The surface that the binder covers is a mixed one. Exposed leucines, tyrosines and a tryptophan form greasy patches, lysines and acids lie between and around them, and strand edges offer backbone for hydrogen bonding. It belongs to a type II toxin-antitoxin system PemK/MazF family toxin from Pedobacter; toxins of this family typically cut RNA. The binder is an antibody Fv with a heavy chain (HC) and a light chain (LC), each numbered sequentially. Everything below, structures and binding effects alike, is computed, and none of it has been measured.

Target: MPAYKRGDVLLVYFPFSDDPNQSKLRPAVLLEDSIDDHIVVKCTKTDVSKYGPCIKVNKGSSEYEDMGLWEPTYISITETAELKKHDIHSYLGECPESLIDKIDELCEKHKKGN

Starting design: VH: EVQLVESGGGLIQPGGSLRLSCAASGLIFLKPPMSWVRQAPGKGLEWVSVIDGFDETYYADSVKGRFTISRDNSKNTLYLQMNSLRAEDTAVYYCARQVFPGLSWGQGTLVTVSS VL: DIQMTQSPSSLSASVGDRVTITCQASQDIGDFLNWYQQKPGKAPKLLIYDIDELATGVPSRFSGSGSGTDFTFTISSLQPEDIATYYCQQFKDIRTTFGQGTRLEIK

Predicted starting complex, target first:
Amino acid sequence: MPAYKRGDVLLVYFPFSDDPNQSKLRPAVLLEDSIDDHIVVKCTKTDVSKYGPCIKVNKGSSEYEDMGLWEPTYISITETAELKKHDIHSYLGECPESLIDKIDELCEKHKKGN
Amino acid sequence: EVQLVESGGGLIQPGGSLRLSCAASGLIFLKPPMSWVRQAPGKGLEWVSVIDGFDETYYADSVKGRFTISRDNSKNTLYLQMNSLRAEDTAVYYCARQVFPGLSWGQGTLVTVSS
Amino acid sequence: DIQMTQSPSSLSASVGDRVTITCQASQDIGDFLNWYQQKPGKAPKLLIYDIDELATGVPSRFSGSGSGTDFTFTISSLQPEDIATYYCQQFKDIRTTFGQGTRLEIK
Repeated sequence: MPAYKRGDVLLVYFPFSDDPNQSKLRPAVLLEDSIDDHIVVKCTKTDVSKYGPCIKVNKGSSEYEDMGLWEPTYISITETAELKKHDIHSYLGECPESLIDKIDELCEKHKKGN
Repeated sequence: EVQLVESGGGLIQPGGSLRLSCAASGLIFLKPPMSWVRQAPGKGLEWVSVIDGFDETYYADSVKGRFTISRDNSKNTLYLQMNSLRAEDTAVYYCARQVFPGLSWGQGTLVTVSS
Repeated sequence: DIQMTQSPSSLSASVGDRVTITCQASQDIGDFLNWYQQKPGKAPKLLIYDIDELATGVPSRFSGSGSGTDFTFTISSLQPEDIATYYCQQFKDIRTTFGQGTRLEIK
């Protein structure tokens, strides 16, 4: 089976934080993968900048069209999940390297602020 | 912006064959799931087939064994090979690409199966 | 396959009326339910995703609600440009399926 890679944008059954037995279908950026475990960050339509570090993804630029996102989207750095293969609905696209670098930068900054 | 353009529709007799094409333009790769959805005249939307990012294919029961979905990523083109066509296959055939939050649609191509 | 049963199949209403369309899934589909509008000769257009999220540029008179297997689409005050056929779509997996459609006409 083909493997996913870091920077893939996936449509996933993202678990609710207050009820992990329920999930919502969301885009997510793959940060770490192994054969059975995939660590992702959630993408959401809601401007969550008041609640934690995030990156806004503006639809329509050629850089972001490869991500498969057709609605304005925020990458929420603190909303992560560890997913199994069966939690992945489908492949949407690829995150550009510059955006992966921004995610890494925000993750490092967030850890230091704690 | 990615645009999807279907072609290859036309008039064919029952039992005949057609191959539909869907060309994608813009800066994309045809790796997300790609679908064919059809609509008979005056009727609703009916899912026909999907090919996923790992080239696994799935078909509606009404077309299994007669239709084959495929894609050529070097040409950014999705195909639907339709064999053993029947009158009930008469429809506008839409190509669709998986995006979030739904499907991105082409404008459709008409297939008419009639003697 | 997940079957989607949409009701009514056609509906006639006056400008300003509240319009309600229902959709029932053959099994629990969670939040994975979209609504499309289709005008004659055009491809479907996404109006609502994830049950109740308005797509960008869609007027606020459109709304959705429901959960699990029972879903509702509402136009709060019907406008002439809303003449179309409306479809629900389940999106639980990539083998997506649609309701039969509801043709909406102005009296």

Binder residues are marked HC or LC, and unmarked residues belong to the target. In the starting model, HC F100 in CDR-H3 lies against L11 and P27, and its backbone pairs with the backbone of G68 and W70. HC K31 and HC P32 in CDR-H1 touch Y91, with HC P33 beside them on S90. On the other side, LC F32 covers Y13, K24 and L25, LC D50 forms a salt bridge with R26, and LC T56 hydrogen-bonds to E71. Each trial below is compared with the parent, the best design so far.

Trial 1 makes the substitution HC F100->Y, at the CDR-H3 residue that touches L11 and P27 and pairs with the backbone of G68 and W70. Judged against the parent, F100->Y is predicted to confer diminished binding, so the parent stays. Y100 keeps L11 and reaches W70, but P27 and both backbone bonds are lost. LC F32 and LC D50 also let go of K24. The lost contacts may account for the drop, though no single one can be blamed.

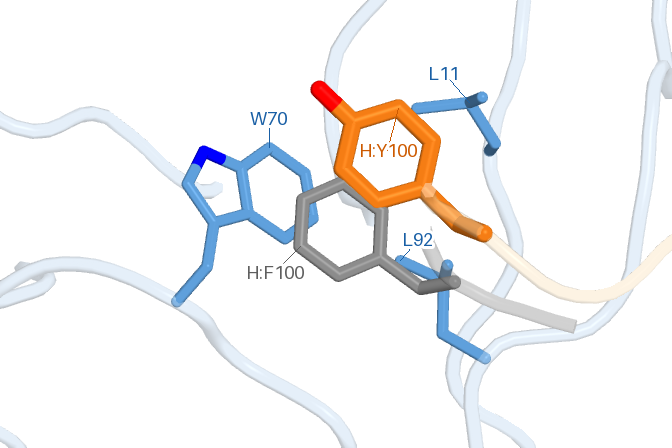
HC F100->Y with the target's L11, W70 and L92; the old side chain is gray, the new one orange and the target blue. Only one of the repeated predictions is pictured each time, with dashes for its possible hydrogen bonds; the text counts only contacts that most of the models share.

Trial 2 makes the substitution HC P32->Y in CDR-H1, where P32 touches Y91 and L92. With Y32 in place, binding is predicted to be stronger than for the parent, and this variant becomes the new parent. Y32 stays on Y91 and gives up L92. The whole pose shifts: the backbone of HC K31 now bonds to Y4, HC L30 meets A3 and HC F54 meets H38, while HC F100 loses P27 and its backbone bonds. An aromatic ring probably suits the tyrosine at Y91.

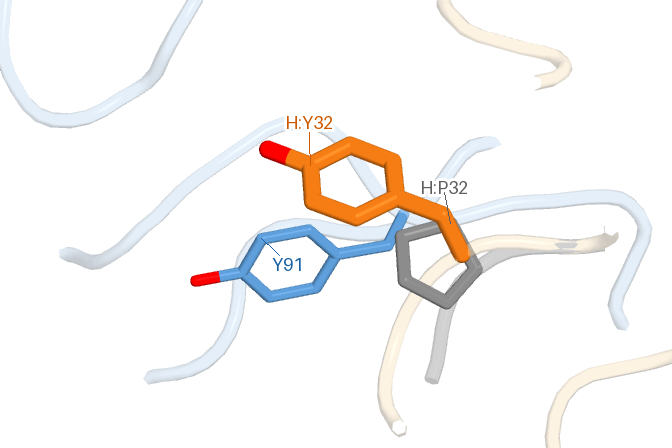
HC P32->Y beside the target's Y91.

Trial 3 combines HC K31->W + F100->Y. K31 lies along Y4 and Y91, forms a salt bridge with D8 despite the nearby like charge of K5, and bonds to Y4 through its backbone. F100 now rests on W70. It seems that the pair, placed in the parent, is strongly unfavorable to predicted binding, and the parent stays. The model finds no reliable placement for this variant, so its contacts offer no explanation, and the two substitutions can't be told apart.

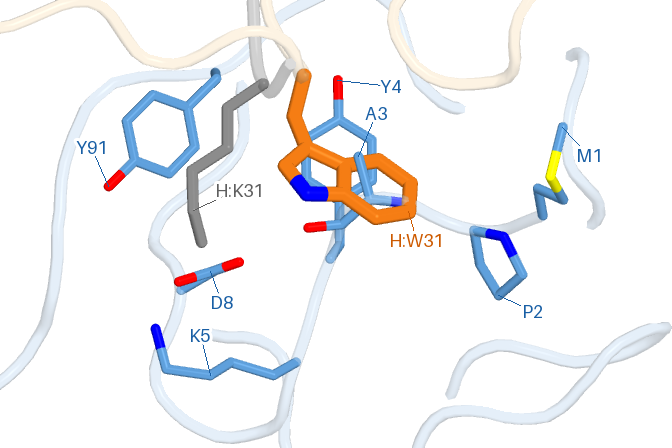
HC K31->W near the target's M1, P2, A3, Y4, K5, D8 and Y91.

Trial 4 makes the substitution LC F32->N in CDR-L1, where F32 rests on L25. For the F32->N variant, predicted binding improves, and N32 is carried into the new parent. N32 still touches L25. Nearby, LC F91 moves from H89 to L25 and LC I94 takes up H89, while HC L30 drops A3. These changes are small and mixed, and don't clearly explain the gain.

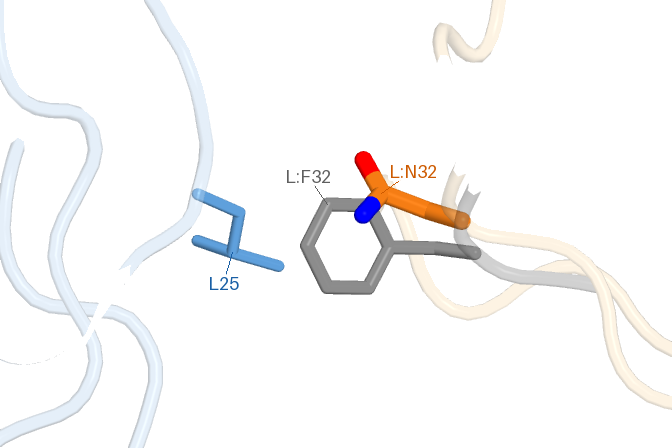
LC F32->N beside the target's L25.

Trial 5 combines HC I28->T + Q98->M. I28, in CDR-H1, only grazes Y91; Q98, in CDR-H3, has equally light contact with H89, S90 and Y91. Consider the two together: they are predicted to leave binding about where it was, and the parent stays. T28 has no lasting contact, while M98 settles on H89. Both old residues contribute little contact, so there is probably little to lose.

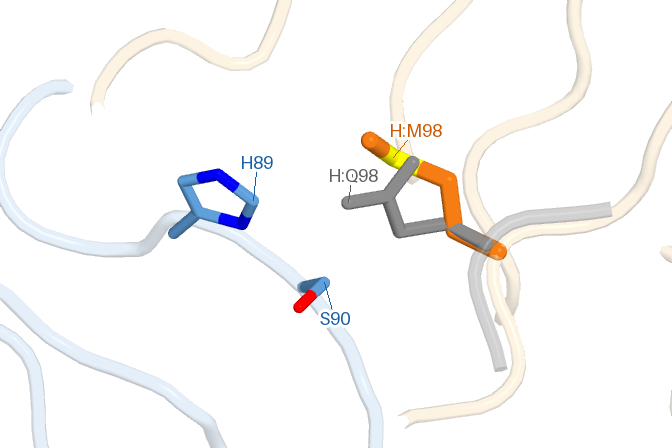
HC Q98->M near the target's H89 and S90.

Trial 6 combines HC Y32->I + F54->W + P101->I. Y32 sits on Y91, F54 in CDR-H2 touches A3, Y4, K85 and I88, and P101 in CDR-H3 has no steady partner. Here the trio lowers predicted binding, and the parent stays. I32 loses the target, whereas W54 spreads over P2, Y4, I88 and S90, and I101 reaches L11 and W70. HC Q98 gains a hydrogen bond to S90 and LC D31 a salt bridge with K24, but the backbone bond from HC K31 to Y4 disappears and HC F100 leaves L92. Losing the ring against Y91 may be part of the cause, though the trial doesn't isolate it.

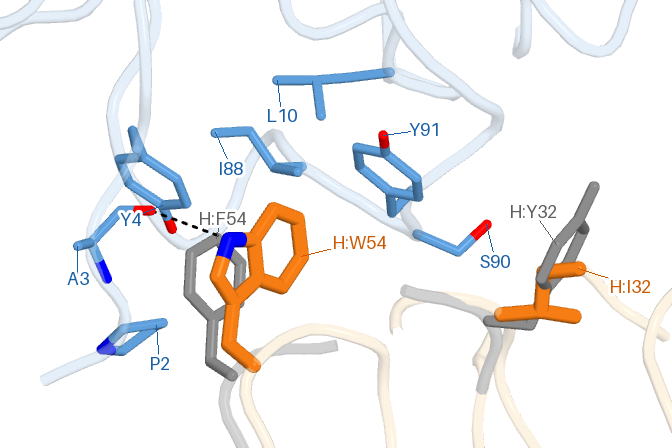
HC F54->W and Y32->I with the target's P2, A3, Y4, L10, I88, S90 and Y91.

Trial 7 combines HC K31->R + F100->Y. K31 holds D8 by a salt bridge and lies on Y4 and Y91; F100 touches L11, W70 and L92. Judged against the parent, the pair is predicted to confer much diminished binding, and the parent stays. Yet R31 keeps every contact of K31 and adds a salt bridge with E94 and a hydrogen bond to Y91, and Y100 keeps its three neighbors. Only the touch of LC Y49 on W70 is lost. The contacts don't explain so large a drop.

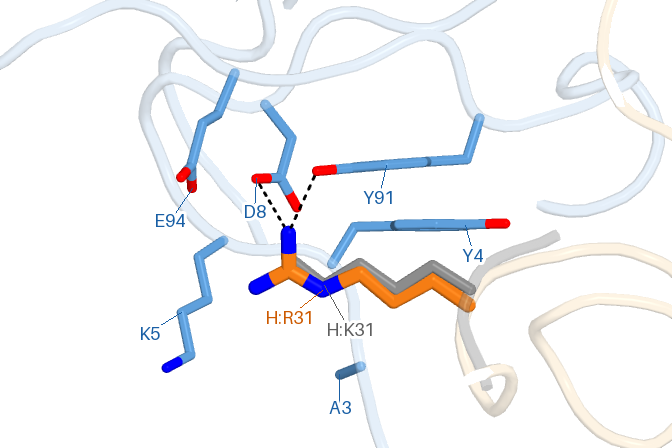
HC K31->R among the target's A3, Y4, K5, D8, Y91 and E94.

Trial 8 combines HC Y32->D + HC E56->R + LC I94->W. Y32 sits on Y91, E56 in CDR-H2 forms a salt bridge with K85, and LC I94 in CDR-L3 rests on H89. With all three in place, binding is predicted to be far weaker than for the parent, which stays. No dependable pose emerges, so there are no new contacts to read. Putting a positive charge at HC 56, opposite K85, probably hurts, but its share is unknown.

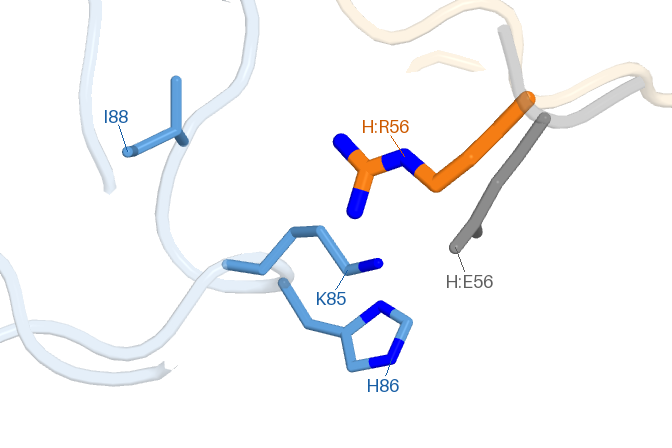
HC E56->R near the target's K85, H86 and I88.

Trial 9 combines HC P33->T + LC F91->V. P33 touches S90; F91, in CDR-L3, rests on L25 and bonds to H89 through its backbone. It seems that the pair is favorable to predicted binding, and both substitutions enter the new parent. The side chain of T33 bonds to the backbone of H89, and its own backbone bonds to S90. V91 keeps L25 and switches its backbone bond to Y13. As the pose shifts, HC F100 regains P27, LC D50 pairs with R26 and LC T56 hydrogen-bonds to E71, while LC Y49 leaves W70. T33 brings a hydroxyl that proline lacks, which probably helps, but the credit remains shared.

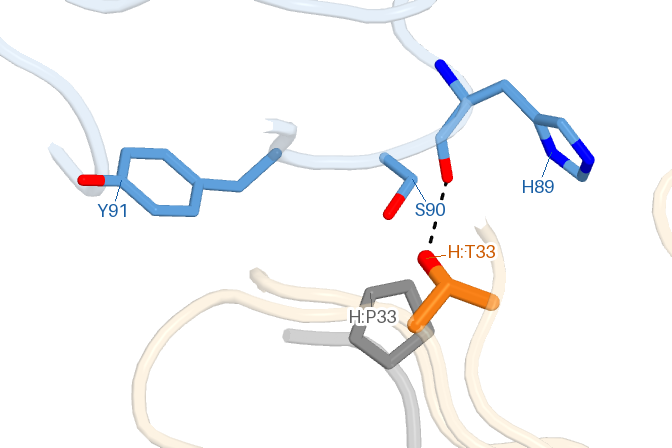
HC P33->T with the target's H89, S90 and Y91.

Trial 10 combines LC Y49->G + V91->T. Y49, a framework residue, hydrogen-bonds to W70, and V91 touches L25 and bonds to Y13 through its backbone. For this variant, predicted binding deteriorates, and the parent stays. G49 has no steady contact, and T91 leaves L25 and moves its backbone bond to H89. HC F54 loses A3 and HC F100 loses L92, though HC S104 gains W70 and HC K31 is no longer close to K5. Glycine has no side chain with which to replace tyrosine's contact, a likely part of the loss.

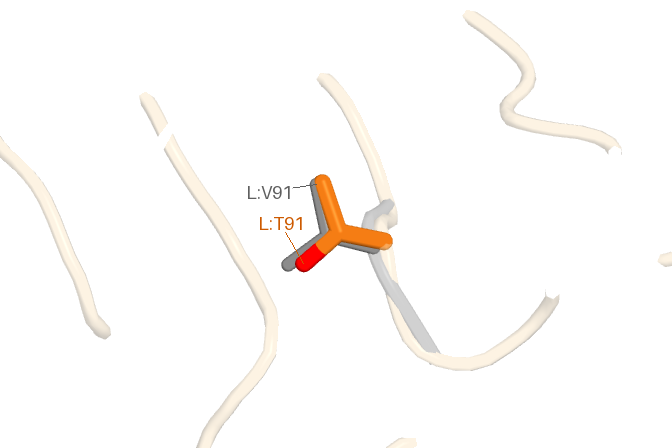
LC V91->T, with no target residue close enough to be drawn.

Trial 11 combines HC F100->I + LC I94->T. F100 now covers L11, L25, P27, W70 and L92, and LC I94 rests on H89. Consider the two together: they are predicted to worsen binding greatly, and the parent stays. I100 merely grazes L11 and W70, while T94 holds on to H89. HC V99 gains L92, but HC F54 leaves A3, LC D50 loses R26 and LC T56 loses its side-chain bond to E71. Isoleucine is smaller and has no ring, so lost hydrophobic contact probably contributes.

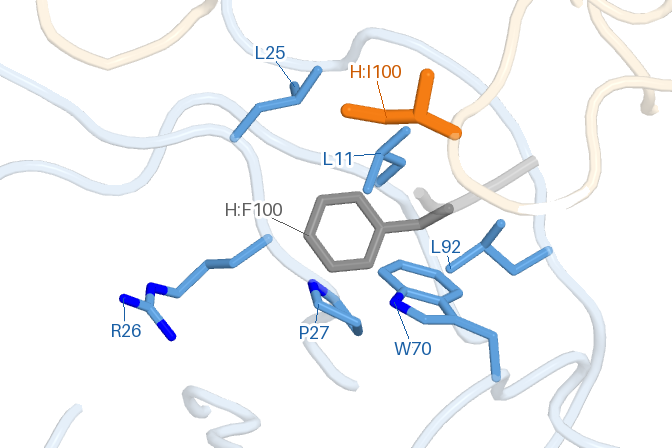
HC F100->I with the target's L11, L25, R26, P27, W70 and L92.

Trial 12 combines HC V99->Y + P101->Y in CDR-H3. V99 lightly meets L11 and L92, and P101 touches W70. Here the pair lowers predicted binding by a wide margin, and the parent stays. Y99 covers G68, L69 and W70, but Y101 finds no steady partner. LC L46 gains W70, whereas HC F100 loses L92 and LC D50 loses R26. Two bulky rings may crowd this loop, though neither is tested alone.

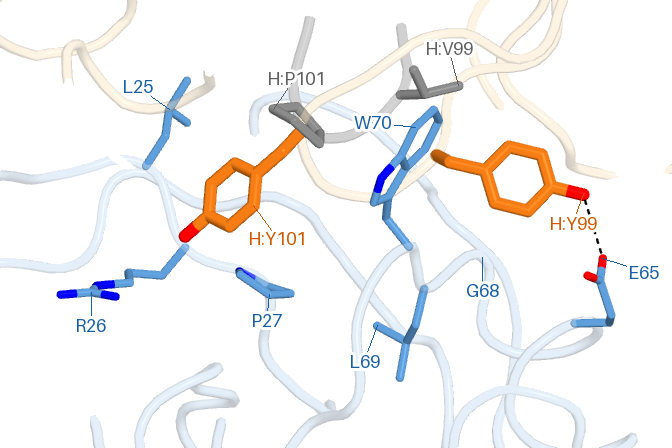
HC V99->Y and P101->Y near the target's L25, R26, P27, E65, G68, L69 and W70.

Trial 13 combines LC N32->T + E53->Y. N32 touches K24, and E53 in CDR-L2 forms a salt bridge with K45. Judged against the parent, the pair is predicted to confer much diminished binding, and the parent stays. T32 moves to L25, and Y53 keeps only a hydrogen bond to K45. The pose shifts: LC Y49 gains W70, but HC F100 loses P27, LC D50 loses R26 and LC T56 loses its side-chain bond to E71. Tyrosine can't replace the negative charge facing K45, which probably matters.

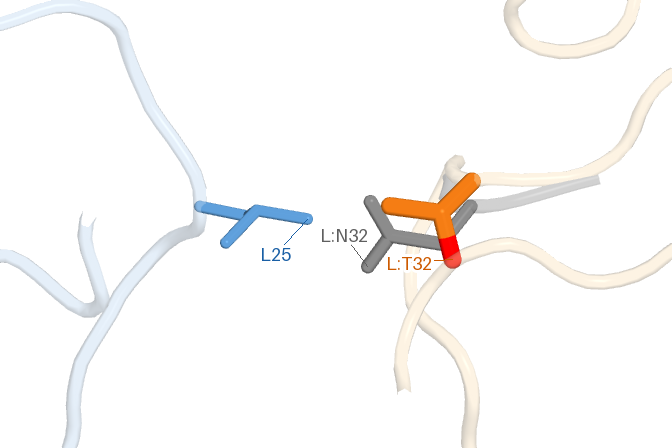
LC N32->T beside the target's L25.

Trial 14 makes the substitution HC I28->T alone. In this parent I28 has no steady contact with the target. With T28 in place, binding is predicted to be about the same, and the parent stays. T28 has no steady contact either, which fits the flat result.

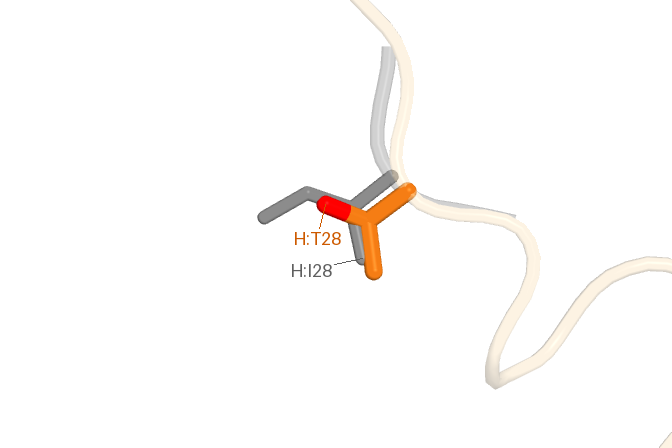
HC I28->T, with no target residue close enough to be drawn.

Trial 15 combines HC I28->T + D52->N + F54->D. I28 and D52 make no steady contact, while F54 touches A3, Y4 and K85. It seems that the trio is favorable to predicted binding, and all three enter the new parent. The side chain of N52 bonds to the backbone of H89. D54 forms a salt bridge with K85, stays on Y4 and bonds to it through its backbone. HC S104 gains W70, and LC D50 loses R26. The negative charge of D54 suits K85, a likely source of gain; I28->T was neutral alone, but D52->N and F54->D aren't separated.

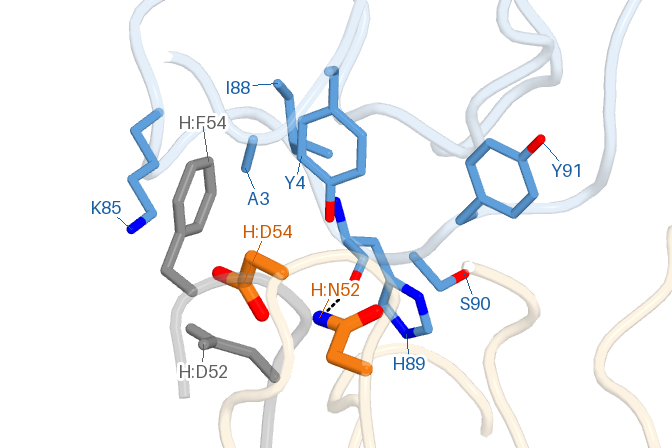
HC F54->D and D52->N with the target's A3, Y4, K85, I88, H89, S90 and Y91.

Trial 16 combines HC E56->P + F100->D. E56 pairs with K85; F100 touches L11, P27 and L92 and keeps its backbone bonds with G68 and W70. For this variant, predicted binding persists roughly unchanged, and the parent stays. P56 touches nothing steadily. D100 gives up L11 but keeps the rest and forms a salt bridge with K45, which HC P101 and LC Y49 now also touch. HC K31 leaves Y4, HC D54 loses its backbone bond there, and LC E53 no longer rests on K45. The new charge pair may offset the losses.

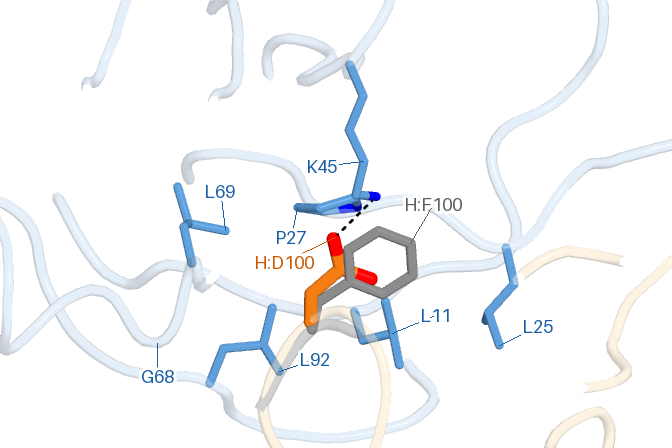
HC F100->D with the target's L11, L25, P27, K45, G68, L69 and L92.

Trial 17 makes the substitution HC N52->I alone, where the side chain of N52 bonds to the backbone of H89. Consider N52->I: it is predicted to worsen binding, and the parent stays. I52 only grazes P2, Y4 and H89. HC D54 loses both its backbone bond to Y4 and its salt bridge with K85, and HC K31 leaves Y4. An isoleucine side chain can't hydrogen-bond, so the loss at H89 is a likely cause.

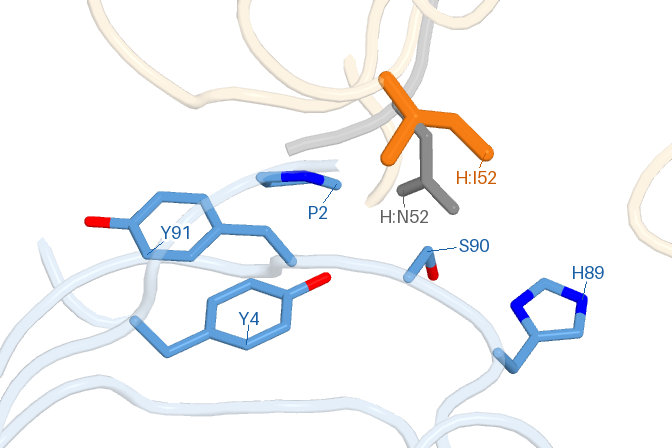
HC N52->I near the target's P2, Y4, H89, S90 and Y91.

Trial 18 combines HC V99->T + F100->Y. V99 touches G68 and W70; F100 covers L11, P27 and L92, with backbone bonds to G68 and W70. Here the pair keeps predicted binding steady, and the parent stays. T99 holds its contacts and adds a hydrogen bond to W70, and Y100 retains everything F100 had. HC P101 loses W70. With so little changed, a flat result is plausible.

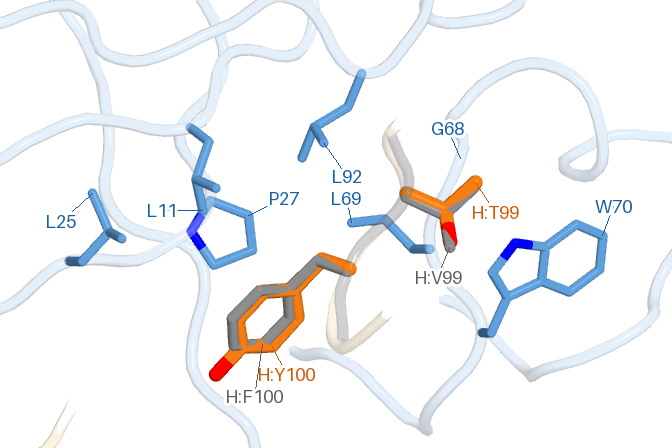
HC F100->Y and V99->T with the target's L11, L25, P27, G68, L69, W70 and L92.

The best design overall is the parent set in trial 15. It carries HC I28->T + P32->Y + P33->T + D52->N + F54->D and LC F32->N + F91->V, and its predicted binding is far stronger than that of the starting design.

Final design: VH: EVQLVESGGGLIQPGGSLRLSCAASGLTFLKYTMSWVRQAPGKGLEWVSVINGDDETYYADSVKGRFTISRDNSKNTLYLQMNSLRAEDTAVYYCARQVFPGLSWGQGTLVTVSS VL: DIQMTQSPSSLSASVGDRVTITCQASQDIGDNLNWYQQKPGKAPKLLIYDIDELATGVPSRFSGSGSGTDFTFTISSLQPEDIATYYCQQVKDIRTTFGQGTRLEIK

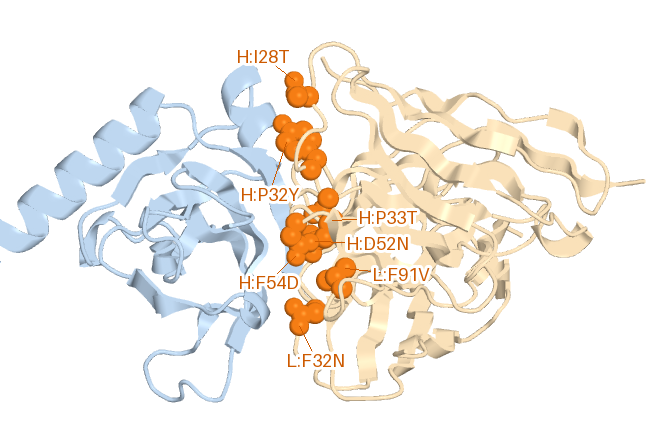
The whole final complex, with the target pale blue, the binder pale orange and the side chains that differ from the start as orange spheres.

What this target wants, as far as the predictions favor anything, is a heavy chain that combines polar and charged contacts with a few well-placed hydrophobic ones. At HC 32, facing Y91, they favor tyrosine; isoleucine and aspartate appear only in weaker combinations. At HC 52, asparagine is the best supported choice, since replacing it alone with isoleucine costs predicted binding. Aspartate at HC 54 suits K85, and threonine at HC 33 can bond to the strand backbone, but both arrived with other substitutions.

HC K31, set between D8 and the tyrosines Y4 and Y91, is best left alone for now: tryptophan and arginine both did badly, though always alongside F100->Y. HC F100 fills the patch around L11, P27 and L92. Isoleucine there went with a large loss, while tyrosine ranged from harmful to neutral and aspartate was neutral in its one combination, so the position is less strict than it looks.

On the light chain, asparagine at LC 32 is favored over phenylalanine. Y49 and E53 are worth keeping for their contacts with the W70–E71 stretch and K45, although their replacements were never tested alone. HC 28 is free to vary. The things to avoid are a positive charge facing K85, paired bulky rings at HC 99 and 101, and greasy side chains where the target offers backbone to bond with. More contact isn't a goal in itself, as several variants gained contacts and were still predicted to bind worse.